# Substitutions in a minibinder against the phosphatase PhoE

The target was the broad specificity phosphatase PhoE from Williamsia sterculiae.

Target sequence: MALTLVVVGPTVGDMRVISAARTGPNPALRFGAVHDGIDQRGRADCSRLRASWTPDGHAGRVLCGPETSVVQTAAELGFAAETVPGLRTLDLGDWSDRRPDELEPAVLGSWFADPDATPHRGESVRDFVERLQGLSLPAEVATIVVAKPVAQALRLLADGGDPTGFFAVEVQPLQVLTLDVTS

Starting minibinder: MIIKYDYEFENPIIKIAFNLINYLLNDIDDETYFKLSDDDNIYKIYVKEEDDEIYIKIEKKKKKK

In silico complex, binder last:
Amino acid sequence: MALTLVVVGPTVGDMRVISAARTGPNPALRFGAVHDGIDQRGRADCSRLRASWTPDGHAGRVLCGPETSVVQTAAELGFAAETVPGLRTLDLGDWSDRRPDELEPAVLGSWFADPDATPHRGESVRDFVERLQGLSLPAEVATIVVAKPVAQALRLLADGGDPTGFFAVEVQPLQVLTLDVTS
Amino acid sequence: MIIKYDYEFENPIIKIAFNLINYLLNDIDDETYFKLSDDDNIYKIYVKEEDDEIYIKIEKKKKKK
Repeated sequence: MALTLVVVGPTVGDMRVISAARTGPNPALRFGAVHDGIDQRGRADCSRLRASWTPDGHAGRVLCGPETSVVQTAAELGFAAETVPGLRTLDLGDWSDRRPDELEPAVLGSWFADPDATPHRGESVRDFVERLQGLSLPAEVATIVVAKPVAQALRLLADGGDPTGFFAVEVQPLQVLTLDVTS
Repeated sequence: MIIKYDYEFENPIIKIAFNLINYLLNDIDDETYFKLSDDDNIYKIYVKEEDDEIYIKIEKKKKKK
């Protein structure tokens, strides 16, 4: 595995992958809300999650994606996270901030079915998954905080899936994933 | 996450609607809807959350030629 999501052995524990908290009042199924901040419910959810952890549970090195909601999620959880450009979410290009009714259904259908499609002139699902697969993260990284699509891809990769399975992966806001099949 | 609906999955528009909801939907505050259309029809997809269940209702209307 090119990505170090699962580092076997007693010297490296499970990596926690935490998806970003909820953004804005009803994002209305809008694509690419990368600049949205987490809303009051998202902050409350972060406080609740943080309260469930011991201080030692936050001791390891934390990385995060560069998106506003992701950075805010890490901060609300009490992490001093370092941003990593390679952990950025799927680049939706021309689709950023658009709604489904602004796009052709046939194009949407092809996008969901074909991991190589780039109708938005952004990043294909295949390139996205492969970018994440190719990341080398330091062994001491205990936690990463990422946008939902990044968490979907990382879960897909940890399960041995290929890019065709990307859209079938379910991840909720502020979900904590432990990506280590040997634990 | 429990999704309730009463339409066939074989319709490409319905599959697209389900994928959009699954990919984009994190939480909704109230009942909302979005539209999709093919060459012949306009589909209005309503989404609401009640008691931790997600309900999907789809209205189909023919376009004029």

All structures and binding effects described here are computed predictions, and none is an experimental finding.

## I to S at position 13, L to F at position 36

For binding to the target, these substitutions were predicted to be harmful. In the binder's first helix, I13 had rested against the target's P105, whereas serine made no lasting contact. In the binder's second strand, F36 settled on that proline, which L36 had only grazed. Proline rings suit nonpolar partners, so the phenylalanine may have failed to repay the loss of isoleucine. The starting design was kept.

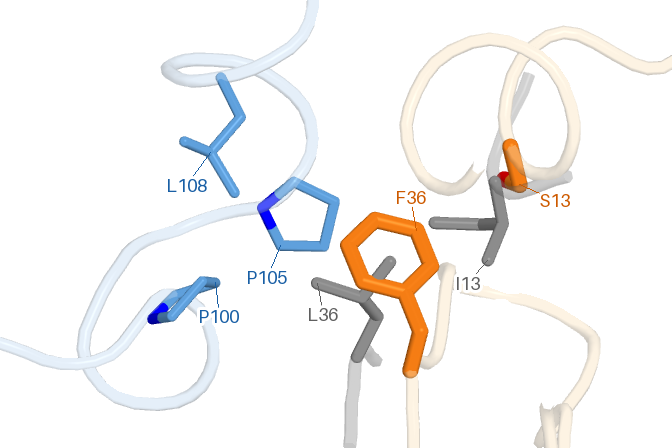
Binder substitutions I to S at position 13 and L to F at position 36 beside target P100, P105 and L108, with old side chains gray, new ones orange and target residues blue. Throughout, dashed lines are the polar contacts of just the one model drawn; some don't hold up in repeat predictions, and the text doesn't count them.

## I to L at position 16, S to Y at position 37

In simulations of the complex, this variant was predicted to bind about as favorably as the starting design. The binder's helical residue 16 kept the target's P105 and L108 but exchanged G109 for F112. Binder Y37, in the strand, packed against target P105 as binder I13 lost it. Nonpolar contacts seem to have been redistributed without net gain, and neither substitution was retained.

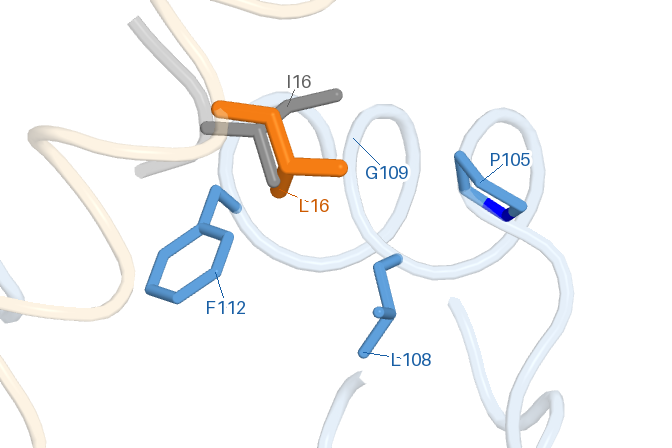
I to L at binder position 16, with target P105, L108, G109 and F112.

## I to L at position 16, F to R at position 34

The predicted binding outlook for this pair was negative, and it was dropped. Binder L16 made the same contacts as in the previous variant. In the strand, binder F34 had lain against target L29; arginine kept that contact and added hydrogen bonds to the target backbone at P27 and A28. Since L16 had just appeared in a neutral variant, suspicion fell on the arginine, whose charge may be costly beside a leucine.

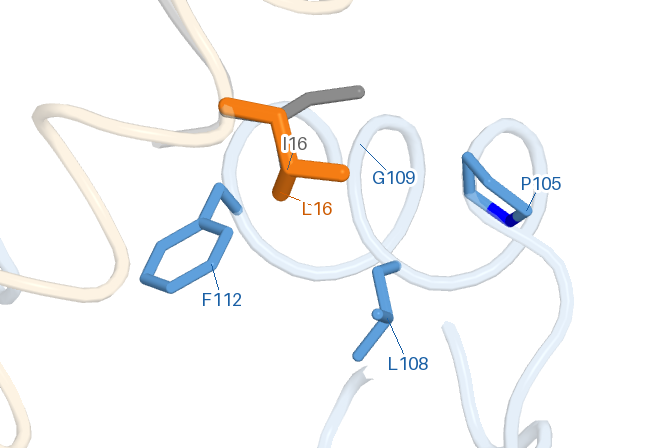
I to L at binder position 16, with target P105, L108, G109 and F112.

## N to L at position 22, L to F at position 24, L to V at position 25, N to D at position 26

The expected effect on affinity was beneficial, and this variant became the best design so far. Near the end of the binder's helix, F24 added the target's R30 to the L29 and F31 that leucine had touched. In the following loop, binder D26 stayed against target P173 while gaining a salt bridge to K148 and a backbone hydrogen bond to R22. Binder residue 22 lost its backbone hydrogen bond to target K148, and residue 25 left target L29. A broader ring and a complementary charge plausibly outweighed these losses, though no substitution was tested alone.

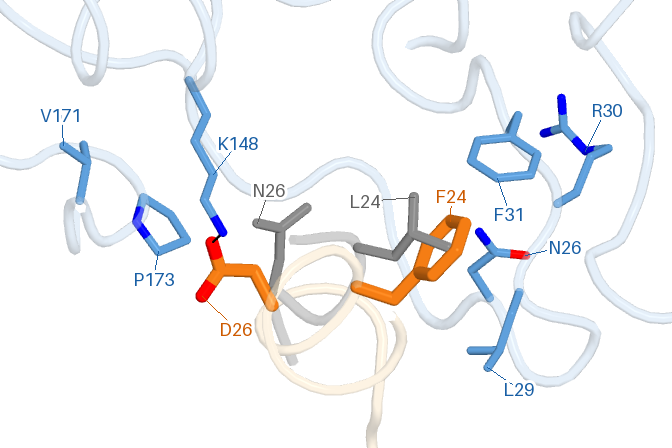
L to F at binder position 24 and N to D at position 26, with target N26, L29, R30, F31, K148, V171 and P173.

## I to V at position 16, T to A at position 32

For binding to the target, the two smaller side chains were predicted to be beneficial, and both were carried forward. Binder V16 touched only target L108, giving up P105 and G109. In the strand, binder A32 lost threonine's hydrogen bond to the backbone of target P27, but packed against both P27 and L29. Elsewhere, binder Y23 reached target F112, I28 reached target L29, and D29 paired with target R22. Trimming the side chains may have let neighboring residues seat more closely.

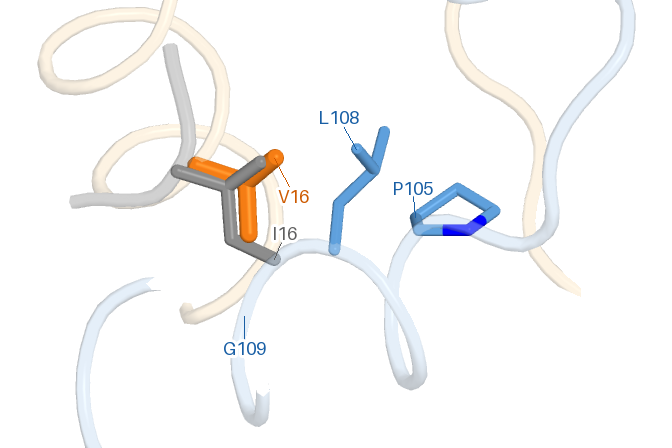
I to V at binder position 16, with target P105, L108 and G109.

## V to I at position 16, D to Q at position 26

In simulations, this variant was predicted to bind less favorably than the best design so far, and it was set aside. Binder I16 recovered the target's P105 and G109, but binder I28 and F34 lost target L29 and P100, respectively. Binder Q26 lay against target Q172 and P173 without the salt bridge to K148. Either the missing charge or the restored bulk could have been responsible.

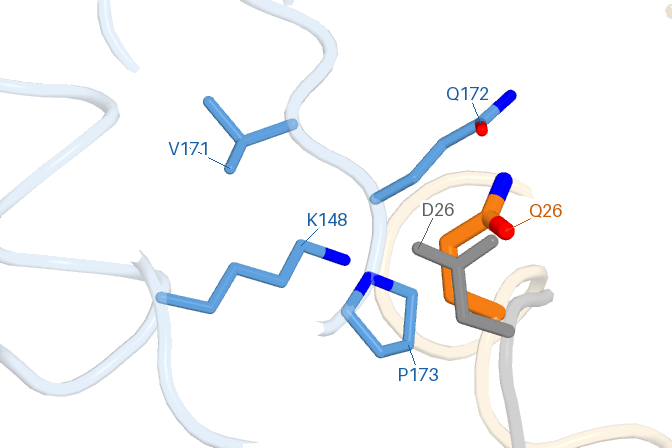
D to Q at binder position 26, with target K148, V171, Q172 and P173.

## N to T at position 19, D to Y at position 27, F to I at position 34, S to F at position 37

The computed binding outlook was strongly negative, and all four were discarded. Binder T19, in the helix, still touched target F112. Binder Y27 kept the loop's backbone hydrogen bond to target N26 and reached R22 and P173. In the strand, binder I34 lost target P100, while F37 gained E104 and P105. Meanwhile, binder L20 lost target L108 and Y23 lost target F112, suggesting that new contacts at the edges came at the expense of the helix's nonpolar core.

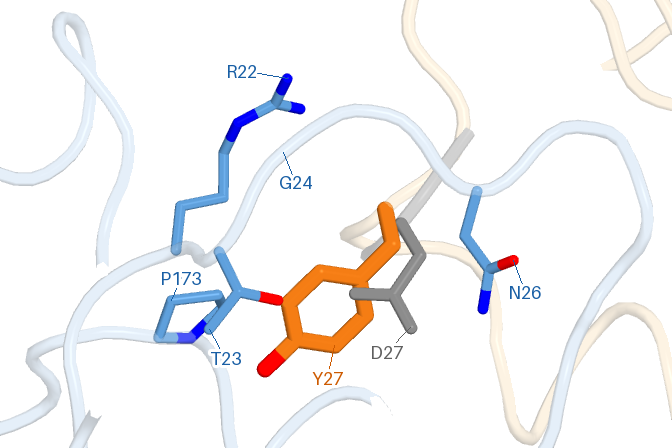
D to Y at binder position 27, with target R22, T23, G24, N26 and P173.

## D to L at position 26, A to K at position 32

The expected effect on affinity was severely detrimental, so neither substitution was kept. Binder L26 touched only target Q172, forfeiting the K148 salt bridge and P173. Binder K32 retained target L29 but lost P27, and binder D27 lost its backbone hydrogen bond to target N26. Removing an acid and adding a base probably suited this arginine- and lysine-bearing surface poorly.

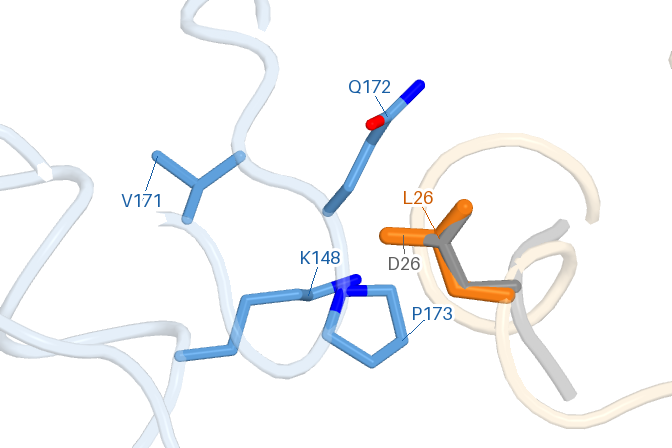
D to L at binder position 26, with target K148, V171, Q172 and P173.

## N to K at position 19, F to L at position 24

For binding to the target, this pair was predicted to be harmful, and it was not adopted. Binder K19 touched target F112 just as asparagine had. Binder L24 held the target's L29 and F31 but no longer reached R30. This supported a role for the aromatic ring at position 24, although the added positive charge could also have mattered.

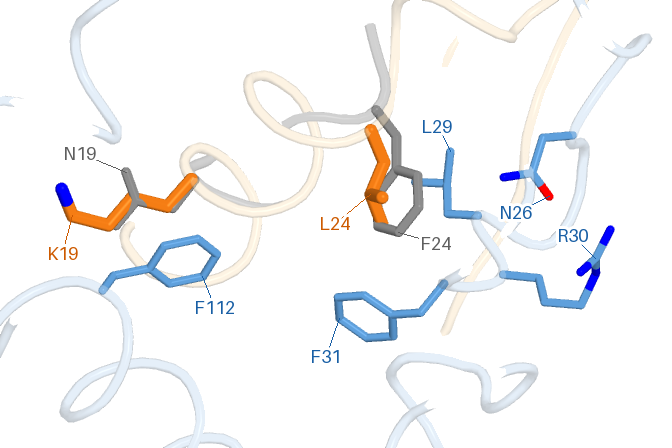
N to K at binder position 19 and F to L at position 24, with target N26, L29, R30, F31 and F112.

## A to I at position 32, L to I at position 36

This variant was predicted to bind less favorably than the best design so far, which stood. Binder I36 packed on target P105 as leucine had, while binder I32 kept target L29 and lost P27. The backbone hydrogen bond between binder Y33 and target P27 also disappeared, along with contacts from binder I28 and F34. A bulky, branched residue at position 32 may have held the strand away from the target's loop.

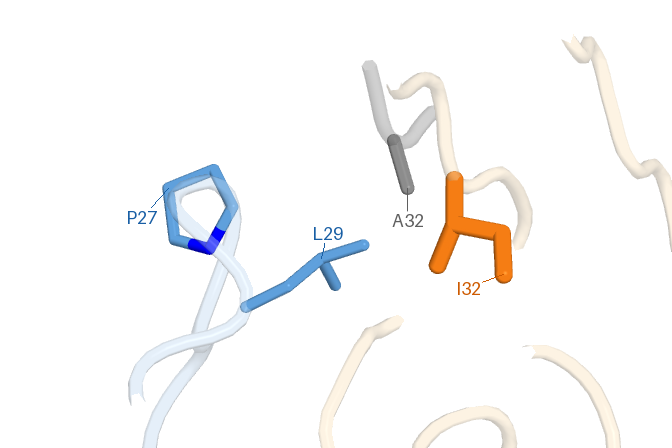
A to I at binder position 32, with target P27 and L29.

## D to E at position 27, L to M at position 36

The predicted binding outlook was neutral, and the pair was not carried forward. Binder E27 preserved the backbone hydrogen bond to target N26 and added another hydrogen bond to that residue. Binder M36 took leucine's place against target P105. Both changes conserved the side chain's character, and the extra bond brought no evident net benefit.

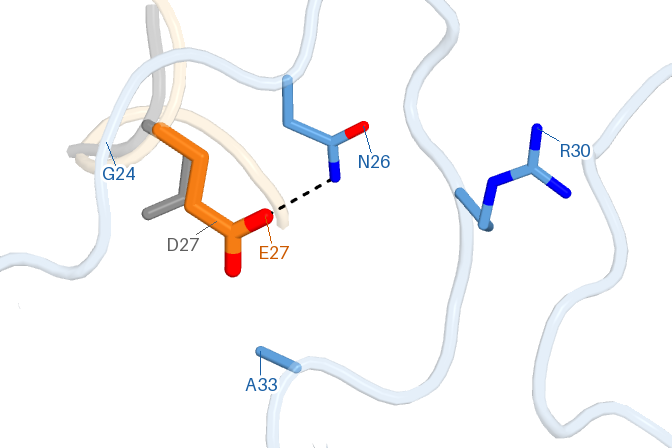
D to E at binder position 27, with target G24, N26, R30 and A33.

## I to F at position 13, Y to I at position 23, F to V at position 24, F to T at position 34

The expected effect on affinity was severely detrimental, and the variant was rejected. It could not be placed reliably on the target, so its contacts were unknown. Previously, binder I13 had touched target P105, and binder Y23 had sat among the target's F31, W111, F112 and F167. Binder F24 and F34 had both covered target L29. Removing three aromatic rings at once probably stripped away much of the nonpolar interface.

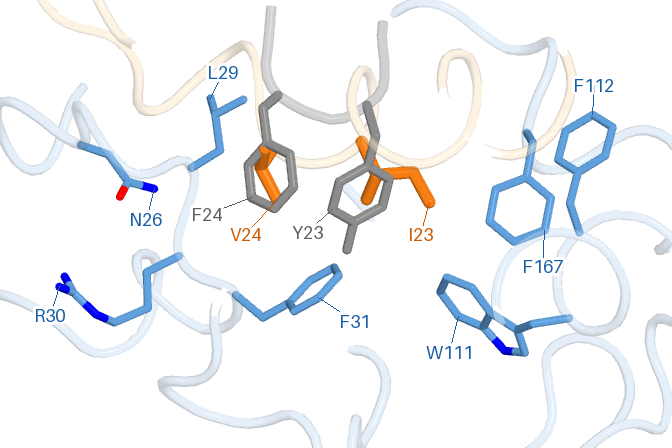
Y to I at binder position 23 and F to V at position 24, with target N26, L29, R30, F31, W111, F112 and F167.

## V to T at position 16, A to T at position 32

For binding to the target, the two threonines were predicted to be very harmful, and both were dropped. No dependable binding geometry emerged. Binder V16 had packed on target L108, and A32 on target P27 and L29. Because earlier designs had docked with T32, the likelier cause was T16, which matches valine in shape but would bring a hydroxyl against a nonpolar patch.

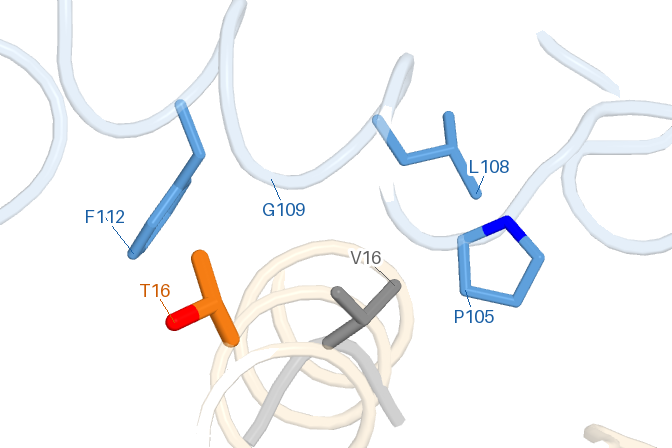
V to T at binder position 16, with target P105, L108, G109 and F112.

## Y to D at position 23, F to W at position 24, D to R at position 26, D to A at position 27

In simulations, this variant was predicted to bind far less favorably than the best design so far, and it was discarded. Its position on the target remained uncertain. The substitutions put a charge on the residue that had faced the target's aromatic cluster and reversed the charge that had paired with target K148. Either could have been disruptive, leaving the effects of binder W24 and A27 unresolved.

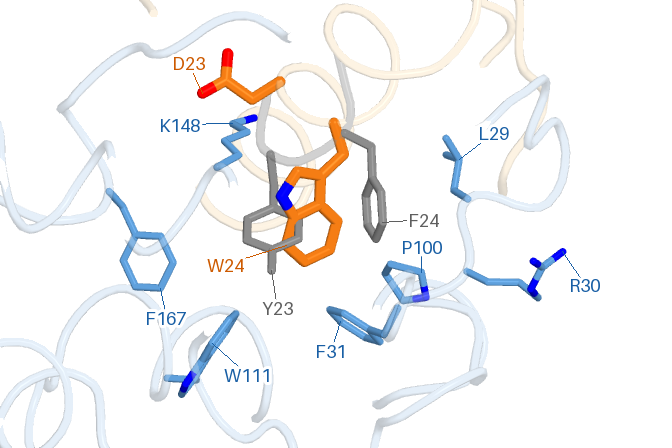
Y to D at binder position 23 and F to W at position 24, with target L29, R30, F31, P100, W111, K148 and F167.

## D to N at position 27, Y to L at position 33

The computed binding outlook was negative, and neither substitution was retained. Binder N27 kept its hold on target N26 and added hydrogen bonds to T23 and the backbone of G24. Binder L33, however, lacked the backbone bond to target P27 that tyrosine had made, and binder A32 also left P27. Leucine has the same backbone groups, so the loss suggested that the strand had shifted.

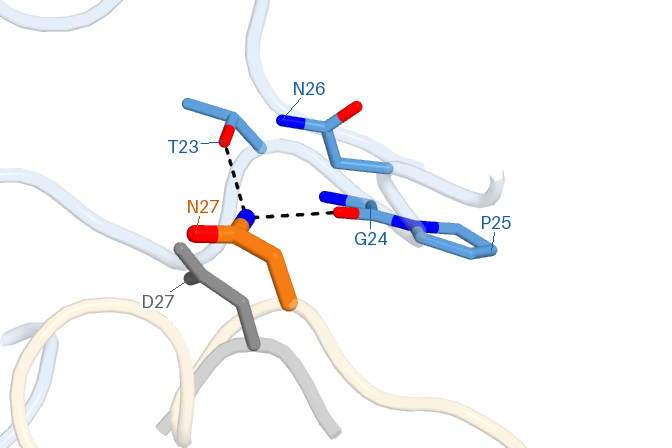
D to N at binder position 27, with target T23, G24, P25 and N26.

## I to T at position 13, D to Q at position 27

The expected effect on affinity was beneficial, and both substitutions were kept. Binder T13 maintained contact with target P105, unlike the earlier serine, perhaps through its methyl group. Binder Q27 retained the backbone bond to target N26 and added a second hydrogen bond, while binder L36 gained target P100. Glutamate had made the same bonds at position 27 in a neutral variant, so those bonds alone did not explain the gain.

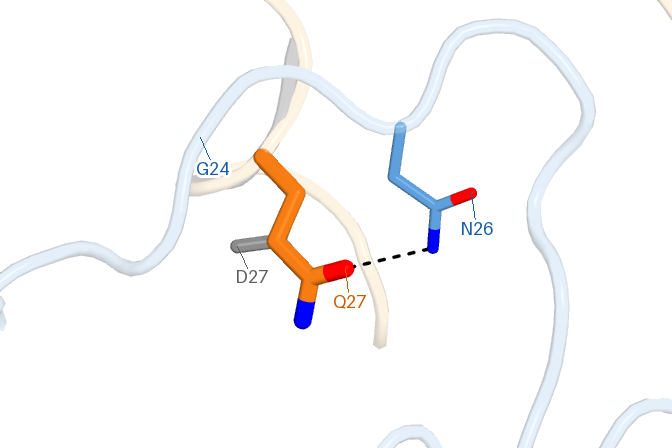
D to Q at binder position 27, with target G24 and N26.

## The final design

That last variant was the best overall, with a confidently modelled interface and predicted binding far more favorable than at the start. It differed from the starting design at T13, V16, L22, F24, V25, D26, Q27 and A32.

Final minibinder: MIIKYDYEFENPTIKVAFNLILYFVDQIDDEAYFKLSDDDNIYKIYVKEEDDEIYIKIEKKKKKK

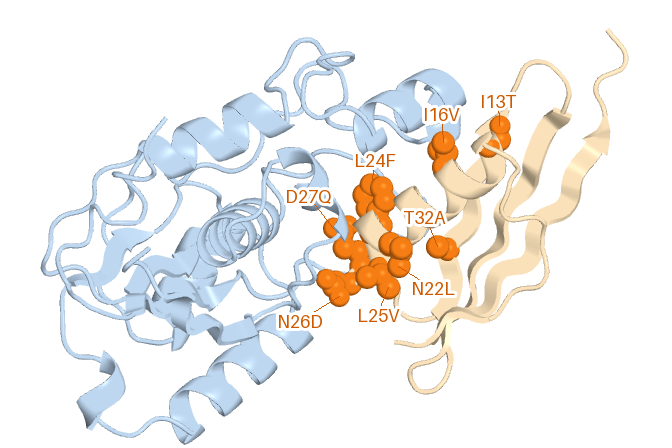
The whole final complex, with the target pale blue, the binder pale orange and side chains that differ from the start as orange spheres.

## What the target wants from a binder

The predictions favored a helix with a nonpolar face: a compact valine at position 16 against target L108, leucine at 20 against P100, L108 and F112, tyrosine at 23 in the aromatic cluster, and phenylalanine at 24 across L29, R30 and F31. At position 13, threonine sufficed to touch target P105.

In the binder's loop, they favored acids at positions 26 and 29, paired with target K148 and with R22 and R41, respectively, and a polar residue such as glutamine at 27 beside target N26. In the strand, they favored alanine at 32, with F34 against target L29 and P100 and L36 against P100 and P105. Binder Y33 and K35 added backbone hydrogen bonds to target P27 and D101.

Variants were predicted to bind less well when they removed the interface's aromatic rings or the acid at 26, made position 16 polar, enlarged position 32, or added positive charge. Every variant combined substitutions, so these preferences remain inferences. Extra contacts were an unreliable guide, especially when they came with losses along the helix or at the target's P27 to L29 loop.